# Side-chain requirements for a minibinder against a UEV domain

A protein surface that mixes small nonpolar side chains with polar and acidic ones poses a chemical problem: a binder must cover the former without stranding the latter away from water or a bonding partner. The site examined here, on a UEV domain-containing protein from Otomorpha, was such a surface, formed mainly by a helix and the loop preceding it.

Target sequence: MTTITKKSVKKMLPKTYKHRKVVLAEIITVLSQYKYLEPVLDRFVYTDGTVKQLISLVGTIQVVCQGKHYNTPVCIWLEQSYPCTAPICYVHPTKEMMVISSSYMNNNGQVLLPYLDEWTHPEYDLISLIQVMIAVFSETPPLCMRPKALTNSQAYSVAENCVALLREDGLPFQGNNETNC

Starting minibinder sequence: NEEFTKEEAEKEFKELKELAKNIEDKNEVFYGIAIDMLQELEDYLNSGKKKFPKVQYRKAKRLFKVFQ

Modelled complex:
Amino acid sequence: MTTITKKSVKKMLPKTYKHRKVVLAEIITVLSQYKYLEPVLDRFVYTDGTVKQLISLVGTIQVVCQGKHYNTPVCIWLEQSYPCTAPICYVHPTKEMMVISSSYMNNNGQVLLPYLDEWTHPEYDLISLIQVMIAVFSETPPLCMRPKALTNSQAYSVAENCVALLREDGLPFQGNNETNC
Amino acid sequence: NEEFTKEEAEKEFKELKELAKNIEDKNEVFYGIAIDMLQELEDYLNSGKKKFPKVQYRKAKRLFKVFQ
Repeated sequence: MTTITKKSVKKMLPKTYKHRKVVLAEIITVLSQYKYLEPVLDRFVYTDGTVKQLISLVGTIQVVCQGKHYNTPVCIWLEQSYPCTAPICYVHPTKEMMVISSSYMNNNGQVLLPYLDEWTHPEYDLISLIQVMIAVFSETPPLCMRPKALTNSQAYSVAENCVALLREDGLPFQGNNETNC
Repeated sequence: NEEFTKEEAEKEFKELKELAKNIEDKNEVFYGIAIDMLQELEDYLNSGKKKFPKVQYRKAKRLFKVFQ
């Protein structure tokens, strides 16, 4: 695990962010509590085709569903005027996973929570958002494993597919090489 | 204006405790989070301070209402 410093995050944060102190403080708080998230600077493509360099928090958050632990892959994007705008949140399925759409999740893996719709600073922040996501995903898993192609008659089960996501290293995948199957 | 007195904070804390009770039957994971937040607020109430930031109570209230 790489130690992330306040100085390294500050260096990464584009000058285009309007509220740099708040962004930096919230990112550091998240990283101190969620060890499998990392800040990533990448291009974000809006639906109208506009591209912006945005910082995101990428990796896994640990979710407990039906007594079992999962490393749920997520990406949390902060727009340039954050915290005045809500984060844009996705789950990021691996190749062996698929999105389970629900009232909290669209088919593209974007998180749809009333918490995000009601976003105001300073009452809403990233730490609380992650806690809401963990709680929601504990009852409504956003991802499952894809069924194997070899079993055409096998009934598809979301709960069985979700069981295989936990790894000790915090990675989202226990692929086809899992010895406990 | 931006801070509660201790008496006001204690009243808000009691209201938050009632909201948290309603979470237990709805989401066990979130109930655990709510209990941890209440413990932090209680520790601060008992810390000898006289002023208590309103924003911390507003944050908790908005969060606890997610599972009402």

All structures and effects on binding were computational judgments from a predictive model, not measurements. Each design was made from the running best, and its mutations were carried forward only if it was a better predicted binder. The binder had 68 residues, so all residues numbered above 100 belong to the target.

## The third helix and the target tyrosines

The first design changed binder Arg62 to Met and Val66 to Ile, both in the third helix, where they had touched target Tyr124 and Val132, respectively. Computed binding went up, and this became the running best. Met62 lay against Glu123 as well as Tyr124, Ile66 met Tyr115 instead of Val132, and binder Phe30 lost Val132. Better nonpolar cover for the tyrosines may have helped, although neither mutation could be credited alone.

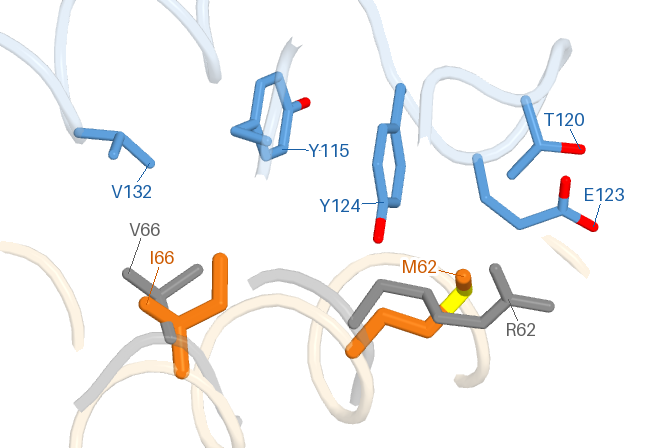
Arg62 to Met and Val66 to Ile, with old side chains in gray, new ones in orange, and target residues including Tyr115, Glu123, Tyr124 and Val132 in blue. The close-ups each come from a single predicted structure, whose polar contacts are dashed; some don't hold up in repeat predictions, and the text doesn't count them.

## Along the target helix

Phe30 to Val, in the binder's second helix, was paired with Leu63 to His in the third. Phe30 had rested on Ala135, and Leu63 on Tyr115 and Ser128. The result was a far poorer predicted binder that could not be placed reliably on the target. Either the shorter side chain or the added polarity might have been responsible.

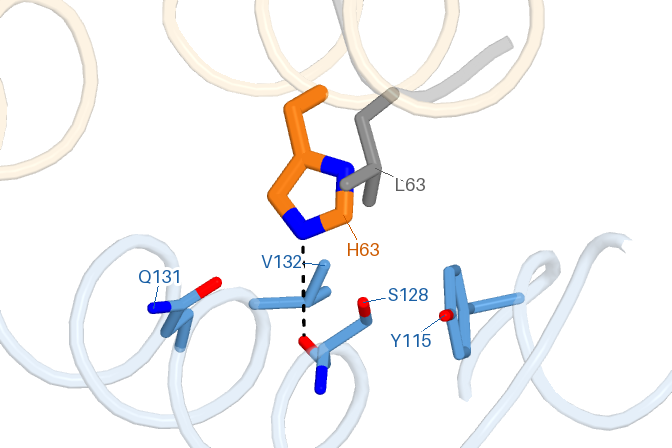
Leu63 to His near target Tyr115, Ser128, Gln131 and Val132.

Another design combined Asn27 to Tyr with Ile33 to Met. From a binder loop, Asn27 had touched Ala135 and hydrogen-bonded to its backbone, while Ile33 in the second helix had met Gln131. Computed binding fell sharply. No trustworthy model of the complex emerged to show why.

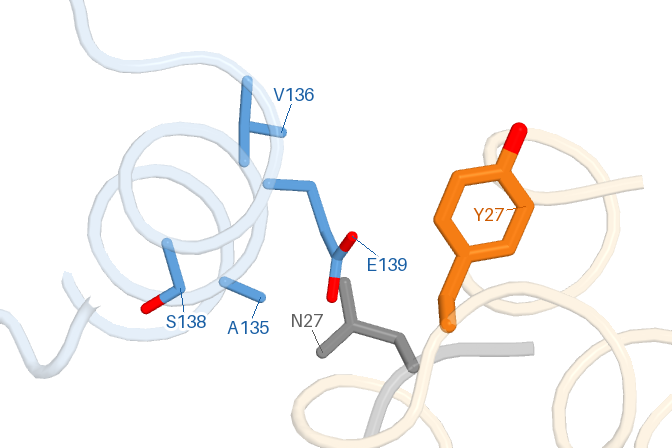
Asn27 to Tyr beside target Ala135, Val136, Ser138 and Glu139.

Met37, a second-helix residue that only grazed Gln131, was mutated to Arg. This gave a better predicted binder and was carried forward. Arg37 formed hydrogen bonds to Ser128 and Gln131, suggesting that its long, donor-rich side chain satisfied polar groups that methionine could not. Elsewhere, Phe30 and Ile66 regained Val132 and Lys59 reached Pro122, while Asn27 and Val29 lost their packing against Ala135 and Leu63 left Tyr115.

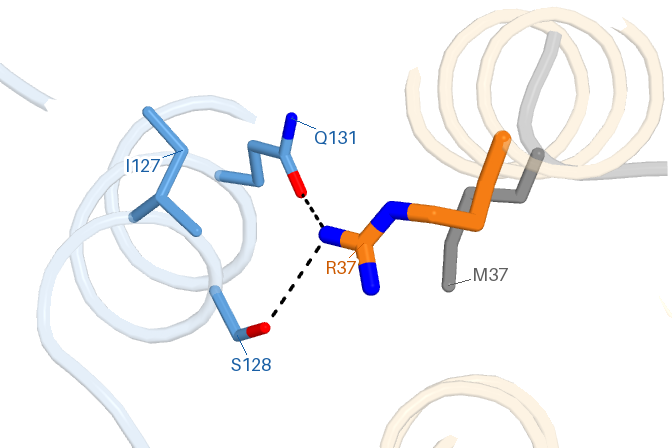
Met37 to Arg with target Ile127, Ser128 and Gln131.

Phe30 to Tyr added a hydroxyl to the ring covering Val132 and Ala135. Computed binding was essentially unchanged, and phenylalanine stayed. Tyr30 kept Ala135 but traded Val132 for Glu139, to which it hydrogen-bonded. That bond may have offset losses elsewhere, including the bond from Asn27 to the Ala135 backbone.

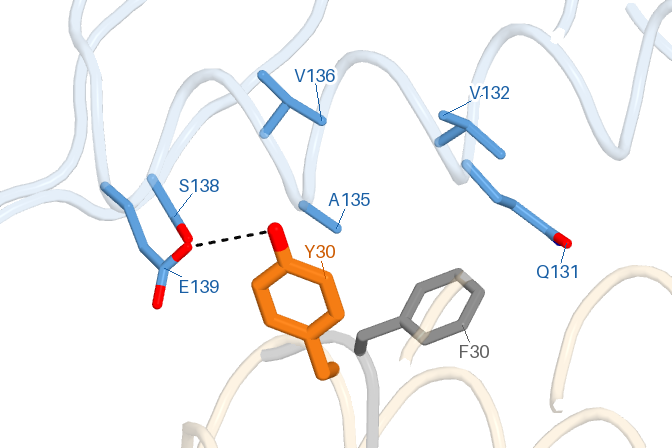
Phe30 to Tyr among target residues including Val132, Ala135 and Glu139.

Asn27 to Leu replaced the amide that bonded to the Ala135 backbone and, in the running best, lay against Glu139. Computed binding went down steeply. Leu27 still touched Glu139, but the hydrogen bond was gone, as were the contacts of Phe30 with Val132 and Leu63 with Ser128. Because leucine is similar in size, the missing polar group was the likely cause.

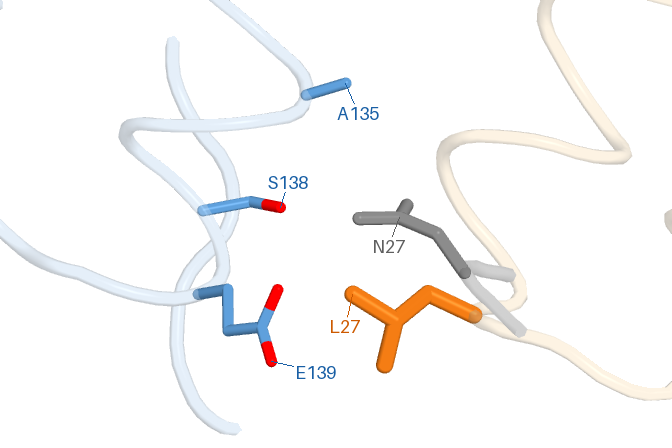
Asn27 to Leu next to target Ala135, Ser138 and Glu139.

## The acidic loop and the far end of the helix

Phe30 to Tyr was next combined with Arg58 to Val. Phe30 had covered Val132 and Ala135, and Arg58, in the third helix, had formed a salt bridge with Glu123. This design was a much poorer predicted binder. Tyr30 behaved as before, whereas Val58 touched Glu123 without pairing with its charge. Since the tyrosine alone had made little difference, the loss of Arg58 was the probable cause.

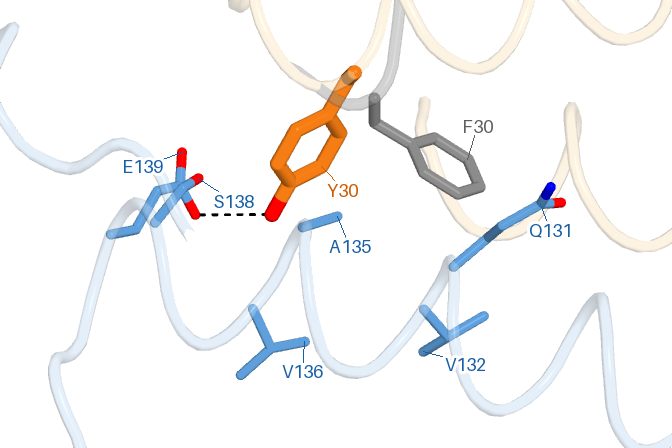
Phe30 to Tyr facing target residues including Val132, Ala135 and Glu139.

Val29 to Leu altered a second-helix contact with Ser138, and the accompanying Arg58 to Glu altered the partner of Glu123. A large drop in computed binding followed, and the binder's placement became uncertain. Repulsion between Glu58 and Glu123 was plausible, but the leucine could also have contributed.

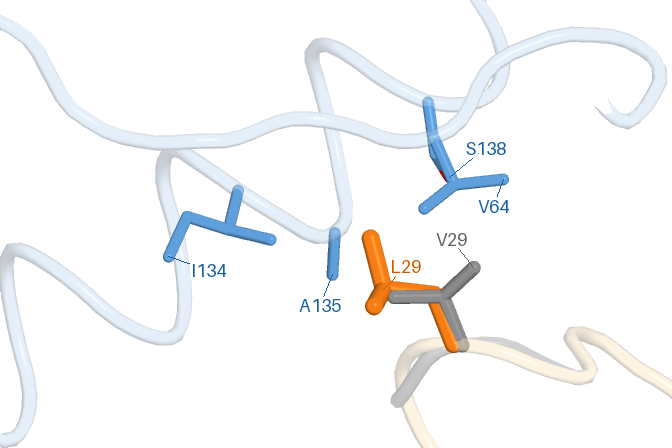
Val29 to Leu, superimposed on the earlier design's pose, with target Val64, Ile134, Ala135 and Ser138.

Val29, beside Ser138, was then mutated to Thr alone. Computed binding held roughly level, so valine was retained. Thr29 touched Ala135 as well as Ser138, and its valine-like branched shape probably explained the tolerance.

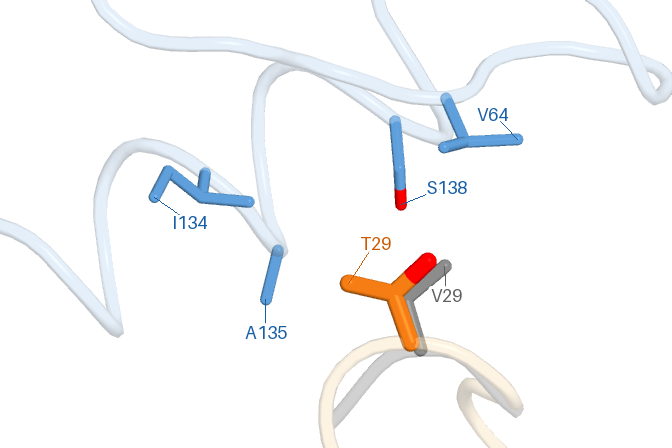
Val29 to Thr with target Val64, Ile134, Ala135 and Ser138.

Arg58 to Tyr placed an aromatic ring where arginine had lain along Glu123 and paired with its charge. The design was a far poorer predicted binder. Tyr58 scarcely reached Glu123, which supported the inference that this position needed a positive charge.

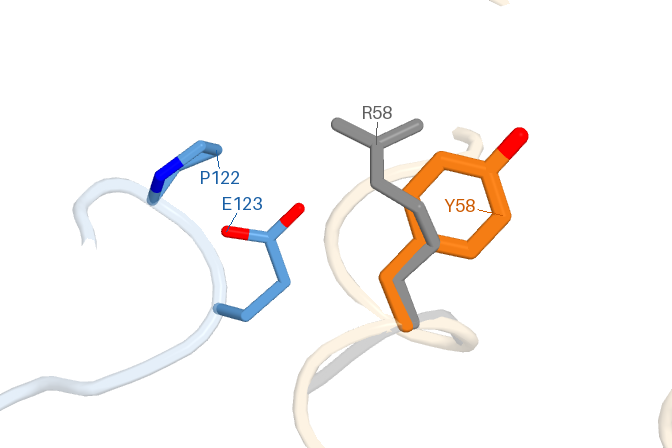
Arg58 to Tyr opposite target Pro122 and Glu123.

## Around Ser128 and the adjoining loop

Binder Leu63, which rested against Ser128, was changed to Arg. Computed binding dropped markedly. Arg63 kept that contact and hydrogen-bonded to Gln131, but Arg37 lost its bonds to Ser128 and Gln131, and Phe30 left Val132. The new arginine appeared to compete for a polar patch that was already occupied.

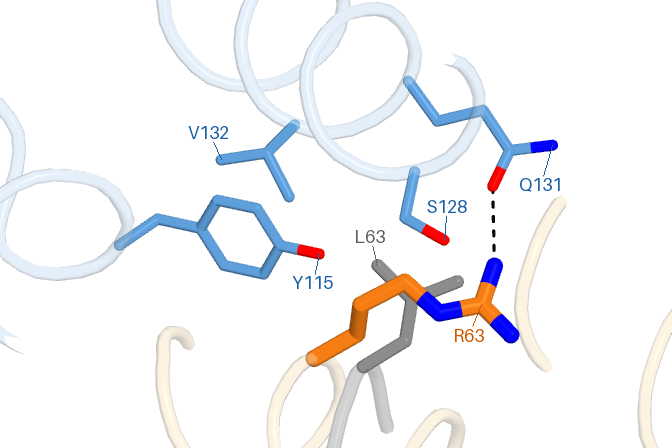
Leu63 to Arg near target Tyr115, Ser128, Gln131 and Val132.

Lys59 to Phe and Ile66 to Leu were made together in the third helix. Lys59 had run along Pro122 and Glu123 and formed a salt bridge with Asp125, while Ile66 had touched Tyr115 and Val132. Computed binding went down greatly, and no dependable arrangement of the complex was found. Removing a positive charge from beside the acidic loop offered one explanation, though the two mutations were not separated.

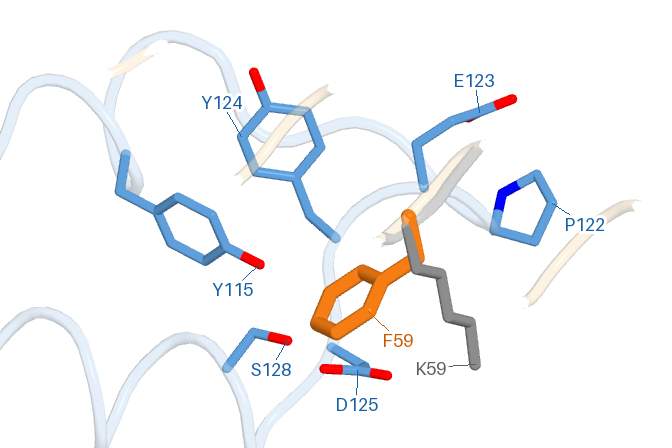
Lys59 to Phe, overlaid on the earlier design's pose, with target residues including Pro122, Glu123 and Asp125.

Arg37 to Lys and Arg58 to His exchanged the arginines that engaged Ser128 and Gln131 in one case and Glu123 in the other. The pair made a much poorer predicted binder. Lys37 found no lasting contact with the target, and His58 only brushed Glu123. Lysine has fewer hydrogen-bonding options than arginine, and histidine is shorter and mostly neutral, so both may have contributed.

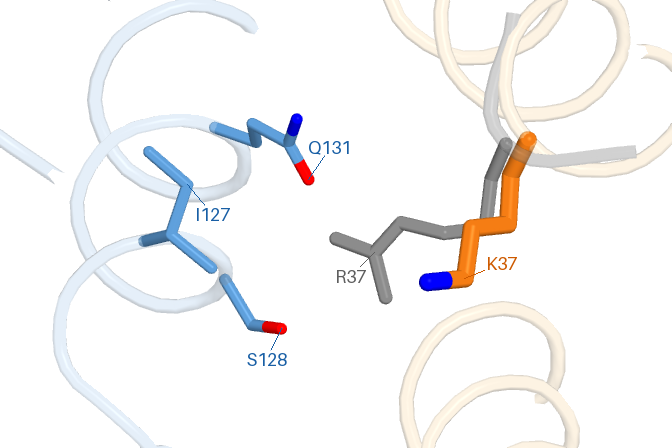
Arg37 to Lys with target Ile127, Ser128 and Gln131.

## The surface around Ala135

Phe30 to Met put a flexible chain in place of the ring on Val132 and Ala135. Computed binding rose, making this design the running best. Met30 held the same contacts, while neighbouring Val29 gained Ile134 and Ala135 and Leu63 lost Ser128. The slimmer side chain may have let the second helix settle more closely against the target.

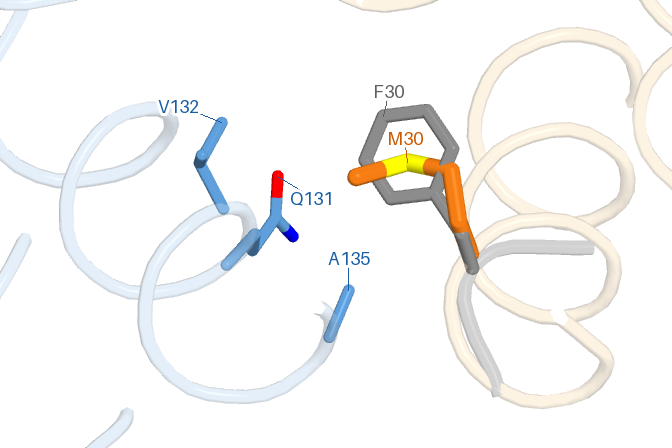
Phe30 to Met over target Gln131, Val132 and Ala135.

Asn27, still touching Ala135 and bonded to its backbone, was mutated to Tyr, this time alone. The fall in computed binding was large. Tyr27 made only glancing contact with Glu139, Val29 lost Ile134, and Met30 and Ile66 both lost Val132. The bulky ring apparently could not reproduce the backbone bond and disturbed the adjacent packing.

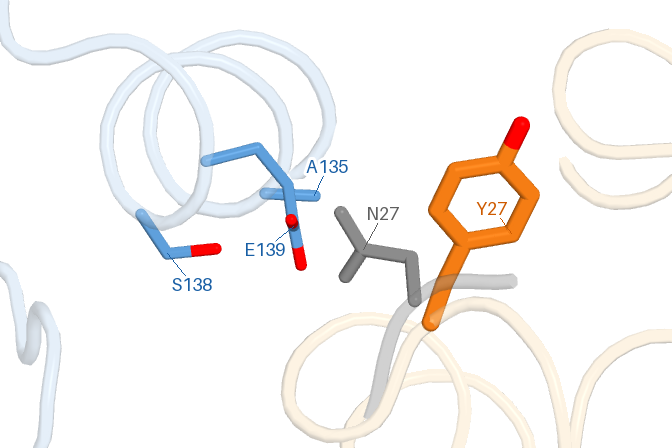
Asn27 to Tyr beside target Ala135, Ser138 and Glu139.

Met30 to Val was coupled with Met62 to Glu. The first methionine had covered Val132 and Ala135, and the second Tyr124. This was a far poorer predicted binder. Val30 reached only Ala135, Asn27 lost its backbone bond, and Val29 lost Ile134 and Ala135, while Glu62 lay against Tyr124 and the acidic Glu123. Insufficient reach, an unfavourable charge or both could have accounted for the result.

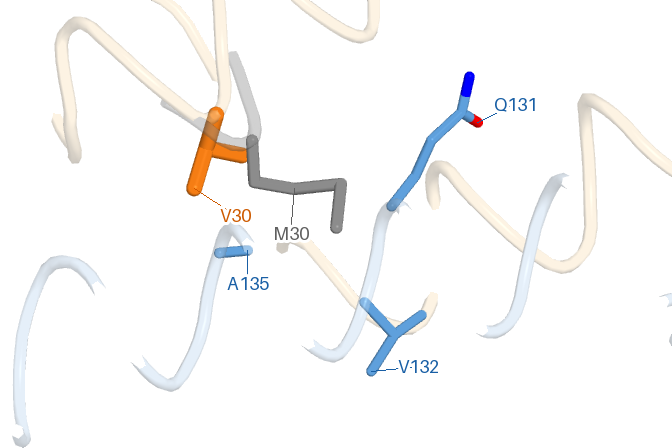
Met30 to Val over target Gln131, Val132 and Ala135.

Asn27 to Glu was also paired with Met62 to Glu, replacing the partners of the Ala135 backbone and Tyr124. Computed binding went down sharply. Glu27 lacked the backbone bond and sat close to Glu139, Glu62 again met Glu123 and Tyr124, and Met30 and Ile66 lost Val132. Repulsion between like charges was a likely factor, but it could not be assigned to one position.

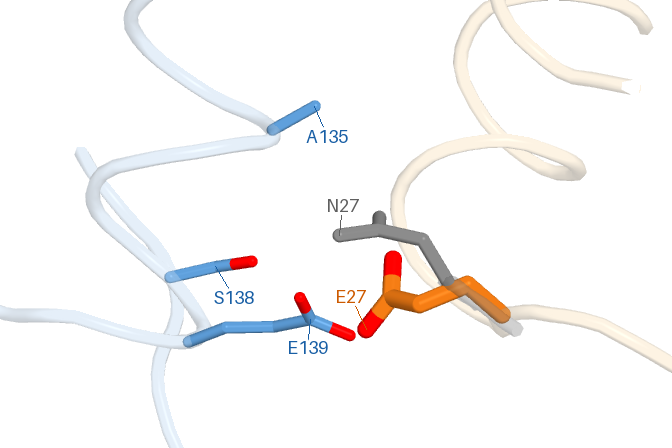
Asn27 to Glu next to target Ala135, Ser138 and Glu139.

## The interface as a whole

The best design overall carried Phe30 to Met, Met37 to Arg, Arg62 to Met and Val66 to Ile. It was a far better predicted binder than the starting design, and its interface was modelled with confidence.

Final sequence: NEEFTKEEAEKEFKELKELAKNIEDKNEVMYGIAIDRLQELEDYLNSGKKKFPKVQYRKAKMLFKIFQ

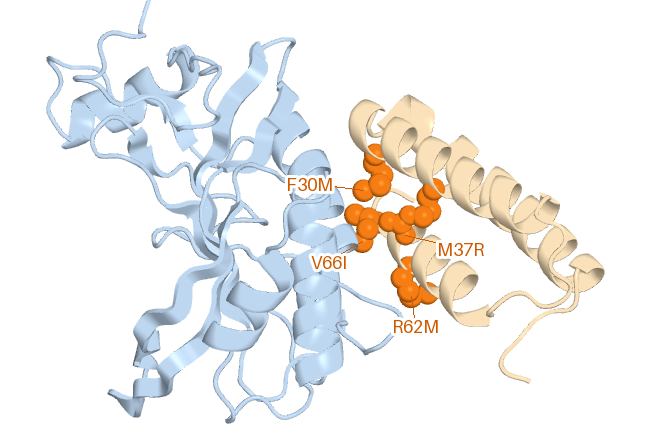
The final complex, with the target in pale blue, the binder in pale orange and the side chains that differ from the start as orange spheres.

The predictions favoured well-matched polar groups around a nonpolar contact surface. On the binder, these were asparagine at position 27 for the Ala135 backbone, arginine at 37 for Ser128 and Gln131, and arginine at 58 for Glu123. Lysine at 59 paired with Asp125, although its importance was never tested alone.

Over Val132 and Ala135, methionine at position 30 was preferred to an aromatic ring. Methionine at 62 and isoleucine at 66 were favoured as a pair, lying against Tyr124 and against Tyr115 and Val132, respectively. Position 29 accepted a small branched residue, either valine or threonine, and binder Ile33, Val55 and Phe67 completed the interface.

The predictions argued most directly against leucine or tyrosine at 27, an uncharged residue at 58, and an arginine at 63 alongside Arg37. Valine at 30, histidine at 63 and glutamates facing Glu123 or Glu139 also appeared only in much poorer predicted binders, but that evidence came from paired mutations and was less specific.